Scientist: The site on this ArsR family transcriptional regulator from Herpetosiphon mixes greasy helical surfaces with charged side chains and an acidic loop. How does a minibinder cover the hydrophobic parts while satisfying the polar ones?

The target sequence is MDKHIKTIAQLNRLVHEPVRLQVMSYLATVDEADFLYLMNELELTQGNLGSHMSKLEAEGYISVTKEFVARRPRTSYRLTSDGKVAIKQYWRLMRSIASDVND

The starting binder is GEEEEEEEEEEREGAFVRFREDDKGDDLAEEMFEVLIKIYILVKILEERERESEDEEERREARELIEFLKEVIKILRKLLRILRRAMRRREARQ

Computed backbone of the complex, before any changes:
Amino acid sequence: MDKHIKTIAQLNRLVHEPVRLQVMSYLATVDEADFLYLMNELELTQGNLGSHMSKLEAEGYISVTKEFVARRPRTSYRLTSDGKVAIKQYWRLMRSIASDVND
Amino acid sequence: GEEEEEEEEEEREGAFVRFREDDKGDDLAEEMFEVLIKIYILVKILEERERESEDEEERREARELIEFLKEVIKILRKLLRILRRAMRRREARQ
Repeated sequence: MDKHIKTIAQLNRLVHEPVRLQVMSYLATVDEADFLYLMNELELTQGNLGSHMSKLEAEGYISVTKEFVARRPRTSYRLTSDGKVAIKQYWRLMRSIASDVND
Repeated sequence: GEEEEEEEEEEREGAFVRFREDDKGDDLAEEMFEVLIKIYILVKILEERERESEDEEERREARELIEFLKEVIKILRKLLRILRRAMRRREARQ
């Protein structure tokens, strides 16, 4: 029992937040995605997603790429190396908690 | 305030994503499903231990862990649904 409590205390609280966890976990499955795609795919409002993306960027977990495609600006997001490590570590700890289910 | 979010909203309906070339996304979804099942079972085990324990400290620890894991279950269920839907749409386009 105490092992699970200690494992939970190790969880990255910034990553554990429901919206940020969804964003980082989804971004781990693609190379990059723009804001509108994430909004639609994760079923989030603009304001909610925007504030969380700012926090993830400030922590260095995502990066922003701005380019010009077909004469239109495009802003896309991807996990940084730190972001990839953070989400991988989060799931590693979750697997550790789950591994005790076998009794 | 950044003006970038407002500009992207005005551009068009089109959304952009670049998919991975490997199957790591599919592996993640399957791994998450296994974790979800095991956490659900762990909650049931902990609920039984809470009911049977005569040690108040043990009951308190079990209640805290149960509450935390139930929140994790809610997050995982939503995320797994989203990821599986995205995978099906990606396969349909190929």

Colleague: The binder lays its second and third helices against the target's helices, while a loop makes backbone hydrogen bonds with the acidic stretch. All structures and effects on binding here are a model's predictions, not measurements.

Scientist: What does L79K do, in the binder's third helix?

Colleague: It is predicted to be neutral. Leucine rests against target Q22 and S25, whereas lysine only grazes Q22, and binder K78 loses its hydrogen bond there. Those contacts seem dispensable, but the starting design remains the running best.

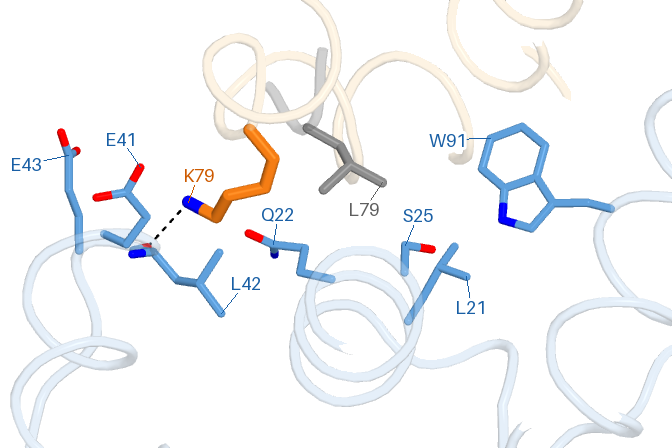
L79K near target Q22 and S25, with the old side chain gray, the new one orange and target residues blue. Each close-up shows one of several predicted models, with close polar atoms joined by dashes; the text counts only contacts that most of the models share.

Scientist: What about E4M, V17A, R49E and K78L together?

Colleague: That mutant comes out behind in the prediction and is dropped. In the binder's loop, alanine loses valine's packing against target V30, A33 and Y37, and the pose shifts. L78 still meets target Q22 but cannot hydrogen-bond to it, while positions 4 and 49 contribute little contact. Losing the valine may loosen the loop, though no replacement is isolated.

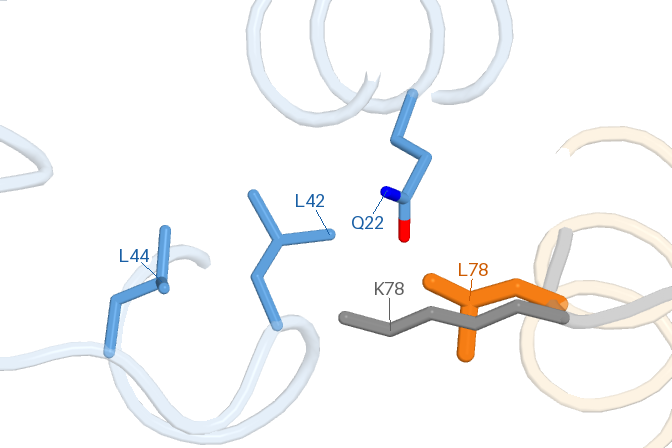
K78L with target Q22, L42 and L44.

Scientist: And the combination of E9I, F19L, R49K and L65A?

Colleague: It is predicted to be harmless, without displacing the running best. The loop's grip on target V30 fades at position 19, and alanine in the third helix gives up leucine's packing on target H4 and I8. Neither I9 nor K49 holds the target. Some hydrophobic bulk appears to be spare.

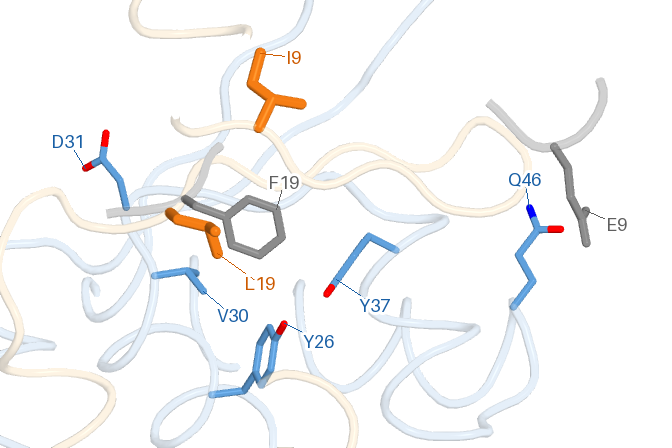
F19L and E9I, with target residues including V30, D31 and Y37.

Scientist: How does L28I fare, in the second helix?

Colleague: The prediction has it level, so leucine stays. It brushes target S25, A28, T29 and W91, while isoleucine settles against T29. Trading several glancing contacts for a firmer one seems an even exchange.

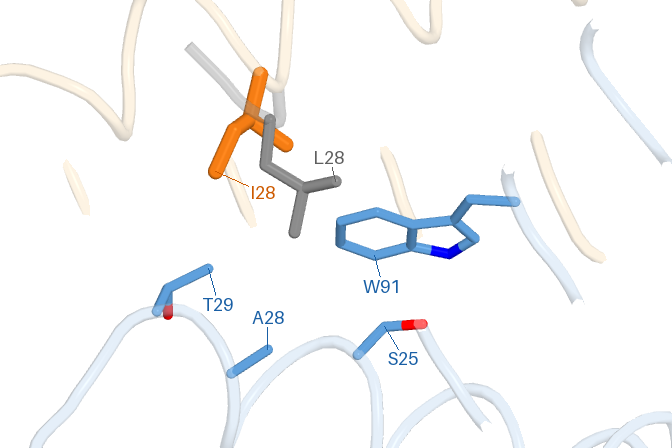
L28I among target S25, A28, T29 and W91.

Scientist: What happens with L65F, in the third helix?

Colleague: This is predicted to be neutral and is not kept. The ring retains leucine's contacts with target H4 and I8 and reaches I97 too. There is room for an aromatic group, but no apparent reward.

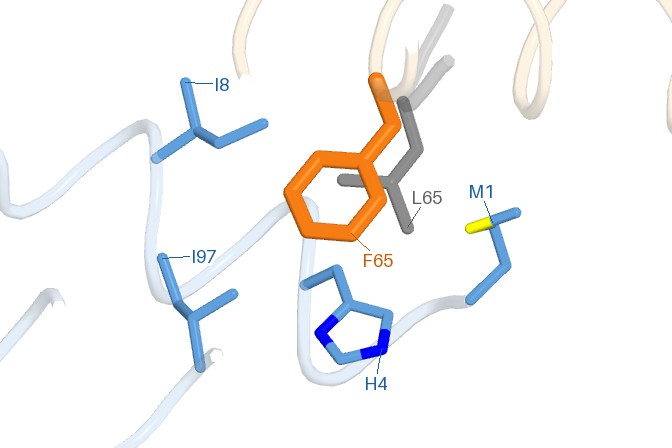
L65F with target H4, I8 and I97.

Scientist: And E9P, in the first helix?

Colleague: It is predicted to be harmless, and the running best stands. Neither residue has lasting contact with the target. Proline usually disrupts helices, so this part of the binder may matter little to the modelled interface.

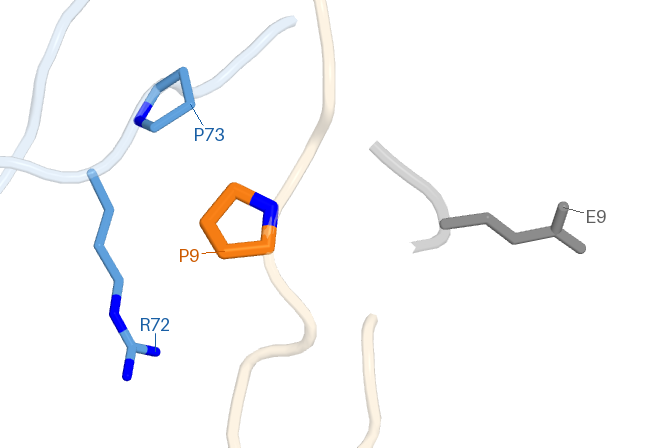
E9P with target R72 and P73, the old binder overlaid on the new pose.

Scientist: What does V35I do, in the second helix?

Colleague: It comes out ahead in the prediction and becomes the running best. Valine packs against target R95; isoleucine keeps that and reaches W91, while binder F68 picks up target M94. The extra carbon plausibly fills space between the tryptophan ring and the arginine's hydrocarbon stem while preserving valine's branched shape.

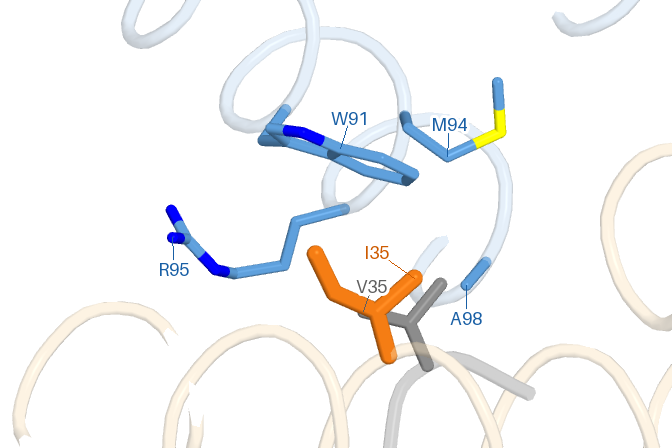
V35I beside target W91, M94, R95 and A98.

Scientist: On that background, what about A15R, F16T, R81K and A86L?

Colleague: Together they are predicted to be neutral, and none is carried forward. In the loop, R15 keeps target L36 but loses Y37. T16 exchanges aromatic packing for additional hydrogen bonds to target D34 and R74, with the backbone pairing intact. In the third helix, K81 loses a faint contact with target E43, and L86 gains target Y26 and V30. Gains and losses may cancel.

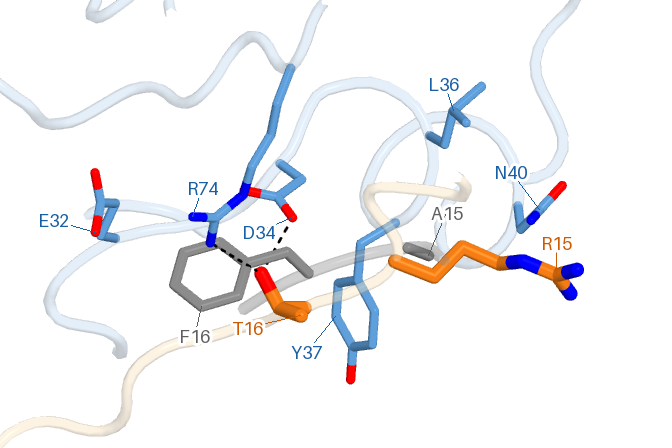
F16T and A15R near target D34, L36, Y37 and R74.

Scientist: What about I39A, in the second helix?

Colleague: That is predicted to be beneficial, giving a new running best. Isoleucine packs on target M94, whereas alanine merely skims A98. Yet binder L42 now reaches target A98, and binder F68 reaches target I97. Removing bulk probably lets the surrounding side chains seat better.

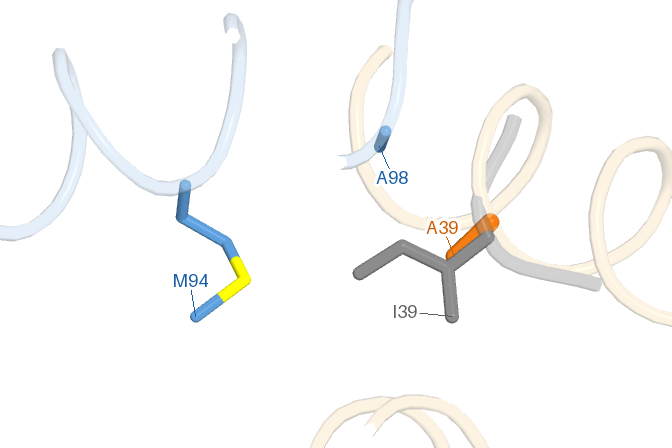
I39A facing target M94 and A98.

Scientist: And I35M, a helical turn away?

Colleague: It is predicted to be strongly deleterious, so isoleucine stays. Methionine keeps target W91 and R95 and adds M94, but binder L42 loses target A98. Those changes hardly explain so large a drop. Perhaps a long, flexible chain fits less well here than a compact, branched one.

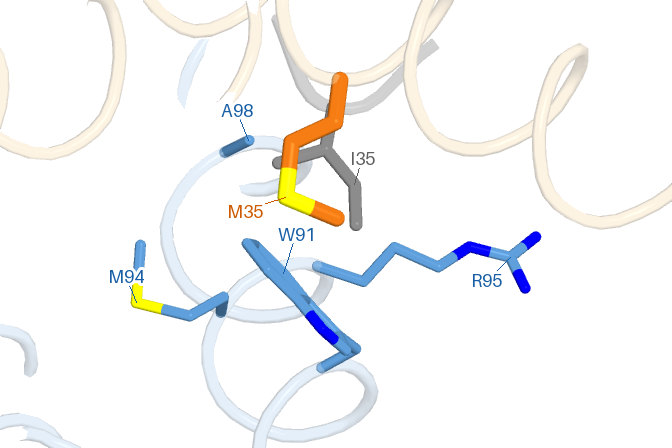
I35M with target W91, M94, R95 and A98.

Scientist: Does L65F behave differently with I35 and A39 in place?

Colleague: It again finishes level in the prediction and is left out. Leucine now packs only on target H4, and phenylalanine adds I8 and I97. On both backgrounds, covering more of this patch brings no computed advantage.

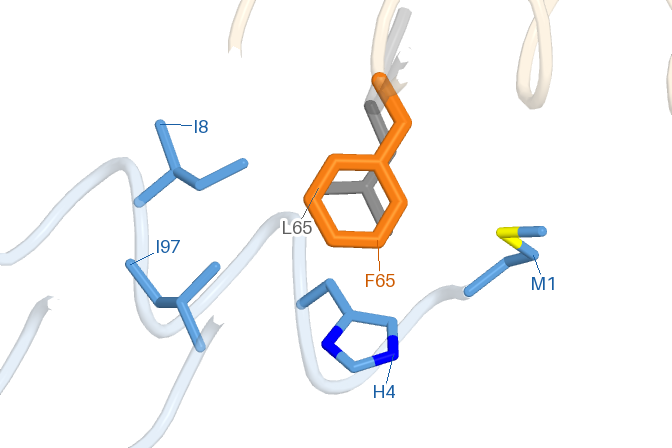
L65F near target M1, H4, I8 and I97.

Scientist: What comes of E50Y, in the second helix?

Colleague: No real change is predicted, and glutamate stays. Neither side chain engages the target, so the ring has nothing there to cover.

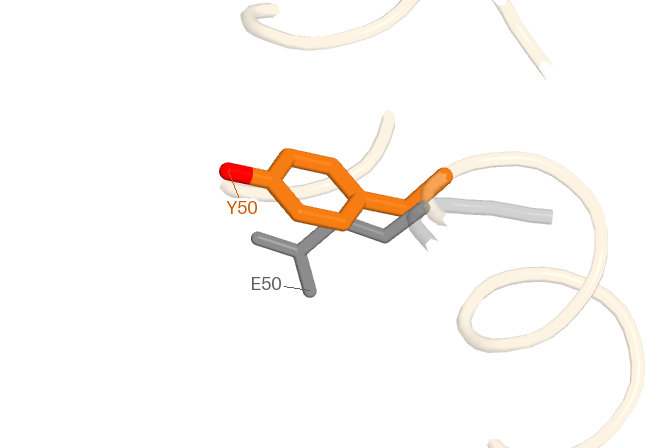
E50Y, with no target residue near enough to draw.

Scientist: How about A39S?

Colleague: Serine is predicted to be harmless, though alanine is retained. Both just brush target A98, and elsewhere binder R85 gains a salt bridge to target E43. Since both small residues serve, size seems to matter more than polarity here.

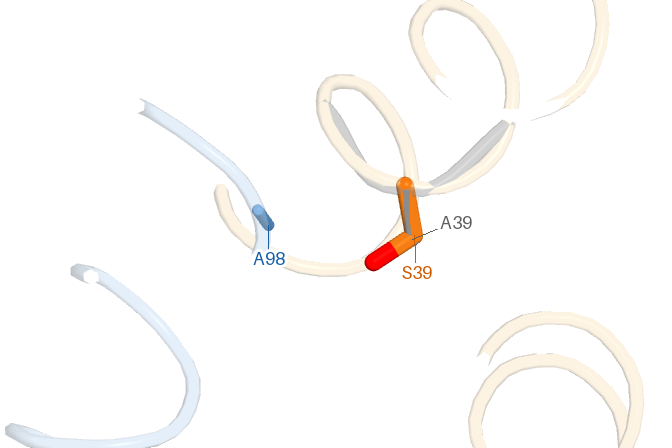
A39S opposite target A98.

Scientist: What does E61L do, in the third helix?

Colleague: It is predicted to be neutral and is not adopted. Glutamate sits near the like charge of target D2; leucine removes that repulsion and packs on M1. A chain terminus is often mobile and wet, which could make both effects minor.

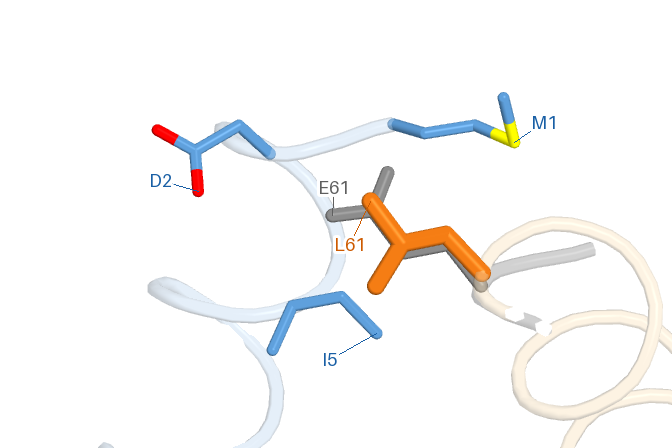
E61L near target M1, D2 and I5.

Scientist: And F19V, in the loop?

Colleague: The mutant ties with the running best in the prediction, so phenylalanine remains. Valine loses the packing on target V30 and only grazes D31. Binder V17 and R20 may cover V30 well enough without the ring.

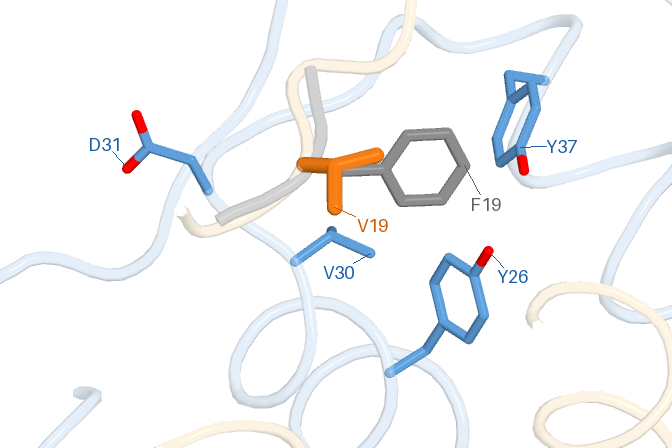
F19V with target V30, D31 and Y37.

Scientist: What if R20G, E31F, L79E and R89E come together?

Colleague: That mutant is predicted to be harmful and is discarded. Glycine strips the loop's packing on target T29 and V30. F31 trades a salt bridge with target R95 for packing on W91, R92 and R95. E79 hydrogen-bonds to target Q22's backbone but loses S25. E89 gives up a hydrogen bond to target Y37 and a salt bridge to E41, whose charge it now shares. Any of these could contribute.

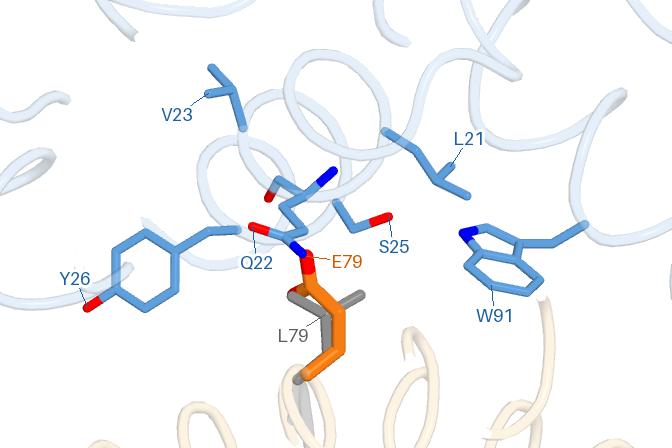
L79E among target Q22, S25, Y26 and W91.

Scientist: What about E31R alone, in the second helix?

Colleague: The reversal is predicted to be neutral, and glutamate stays. The salt bridge to target R95 disappears, and arginine finds no stable partner. Water may already weaken that ion pair, and its loss alone seems unlikely to explain the previous mutant.

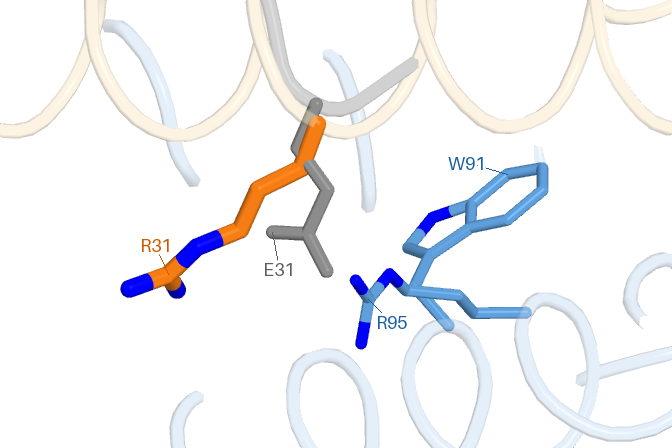
E31R near target W91 and R95.

Scientist: How do A15R, F19L, V72I and I82A fare as a group?

Colleague: They come out ahead in the prediction, and all enter the running best. In the loop, R15 keeps target Y37 but loses L36, and L19 still covers target V30. In the third helix, I72 holds target M94 as valine did, while A82 keeps target Y26 and releases E41 and L42. Binder F16, R20 and I75 gain contacts with target A33, D31 and Q22, respectively. The binder may settle more snugly, but no single replacement can take the credit.

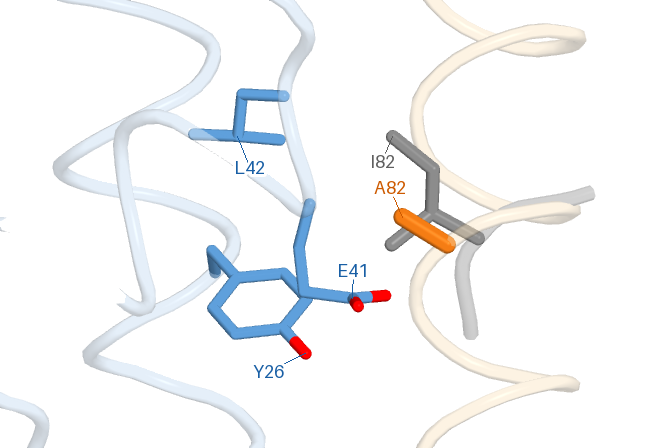
I82A with target Y26, E41 and L42.

Scientist: And L42K, in the binder's second helix?

Colleague: It is predicted to be harmless, but leucine is kept. Lysine still lies against target A98 and exchanges packing on V101 for hydrogen bonds to H4 and the backbones of I97 and D100. Its greasy stem and charged tip appear to suit this boundary about as well.

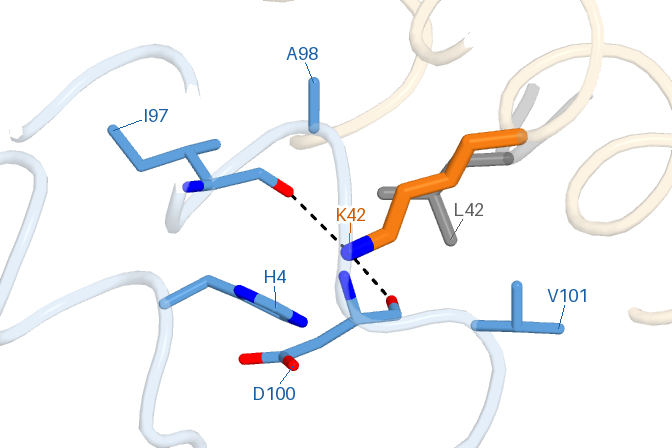
L42K with target H4, I97, A98, D100 and V101.

Scientist: Which design is best overall?

Colleague: The one carrying A15R, F19L, V35I, I39A, V72I and I82A. It comes out far ahead of the start in the prediction, with a confidently modelled interface.

Its sequence is GEEEEEEEEEEREGRFVRLREDDKGDDLAEEMFEILIKAYILVKILEERERESEDEEERREARELIEFLKEIIKILRKLLRALRRAMRRREARQ

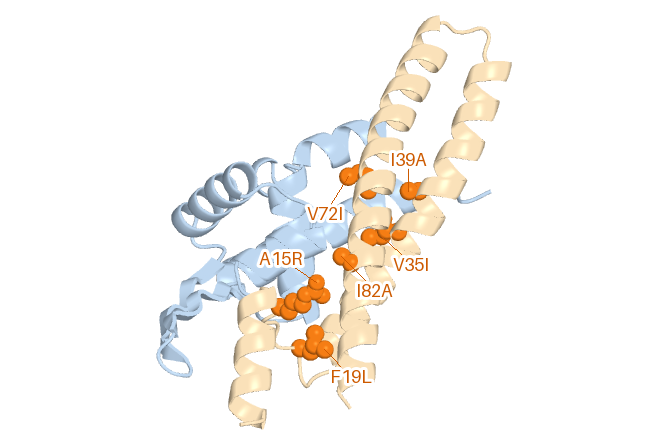
The final complex, with the target pale blue, the binder pale orange and side chains that differ from the start as orange spheres.

Scientist: So what does this target want from a binder?

Colleague: The predictions favor a close hydrophobic fit along the target helix bearing W91, M94, R95 and A98. Use branched isoleucine at binder position 35, avoiding methionine, and keep position 39 small, either alanine or serine. Binder F68, I72, I75 and L76 supply a nonpolar face toward target I8, P18, L21, W91 and M94, and binder A82 and L83 cover target Y26, although their individual worth is untested.

The binder loop should keep its backbone pairing with target E32 and D34, with V17 against target V30, A33 and Y37. Binder R20 packs on target T29 and V30, and binder R85 and R89 complement target E41. Be wary of shrinking positions 17 and 20 or making 89 acidic, though that evidence comes only from combined replacements. Positions 19, 31, 42, 61 and 65 tolerate varied side chains. Here the predictions favor shape matching over simply adding contacts or charge pairs.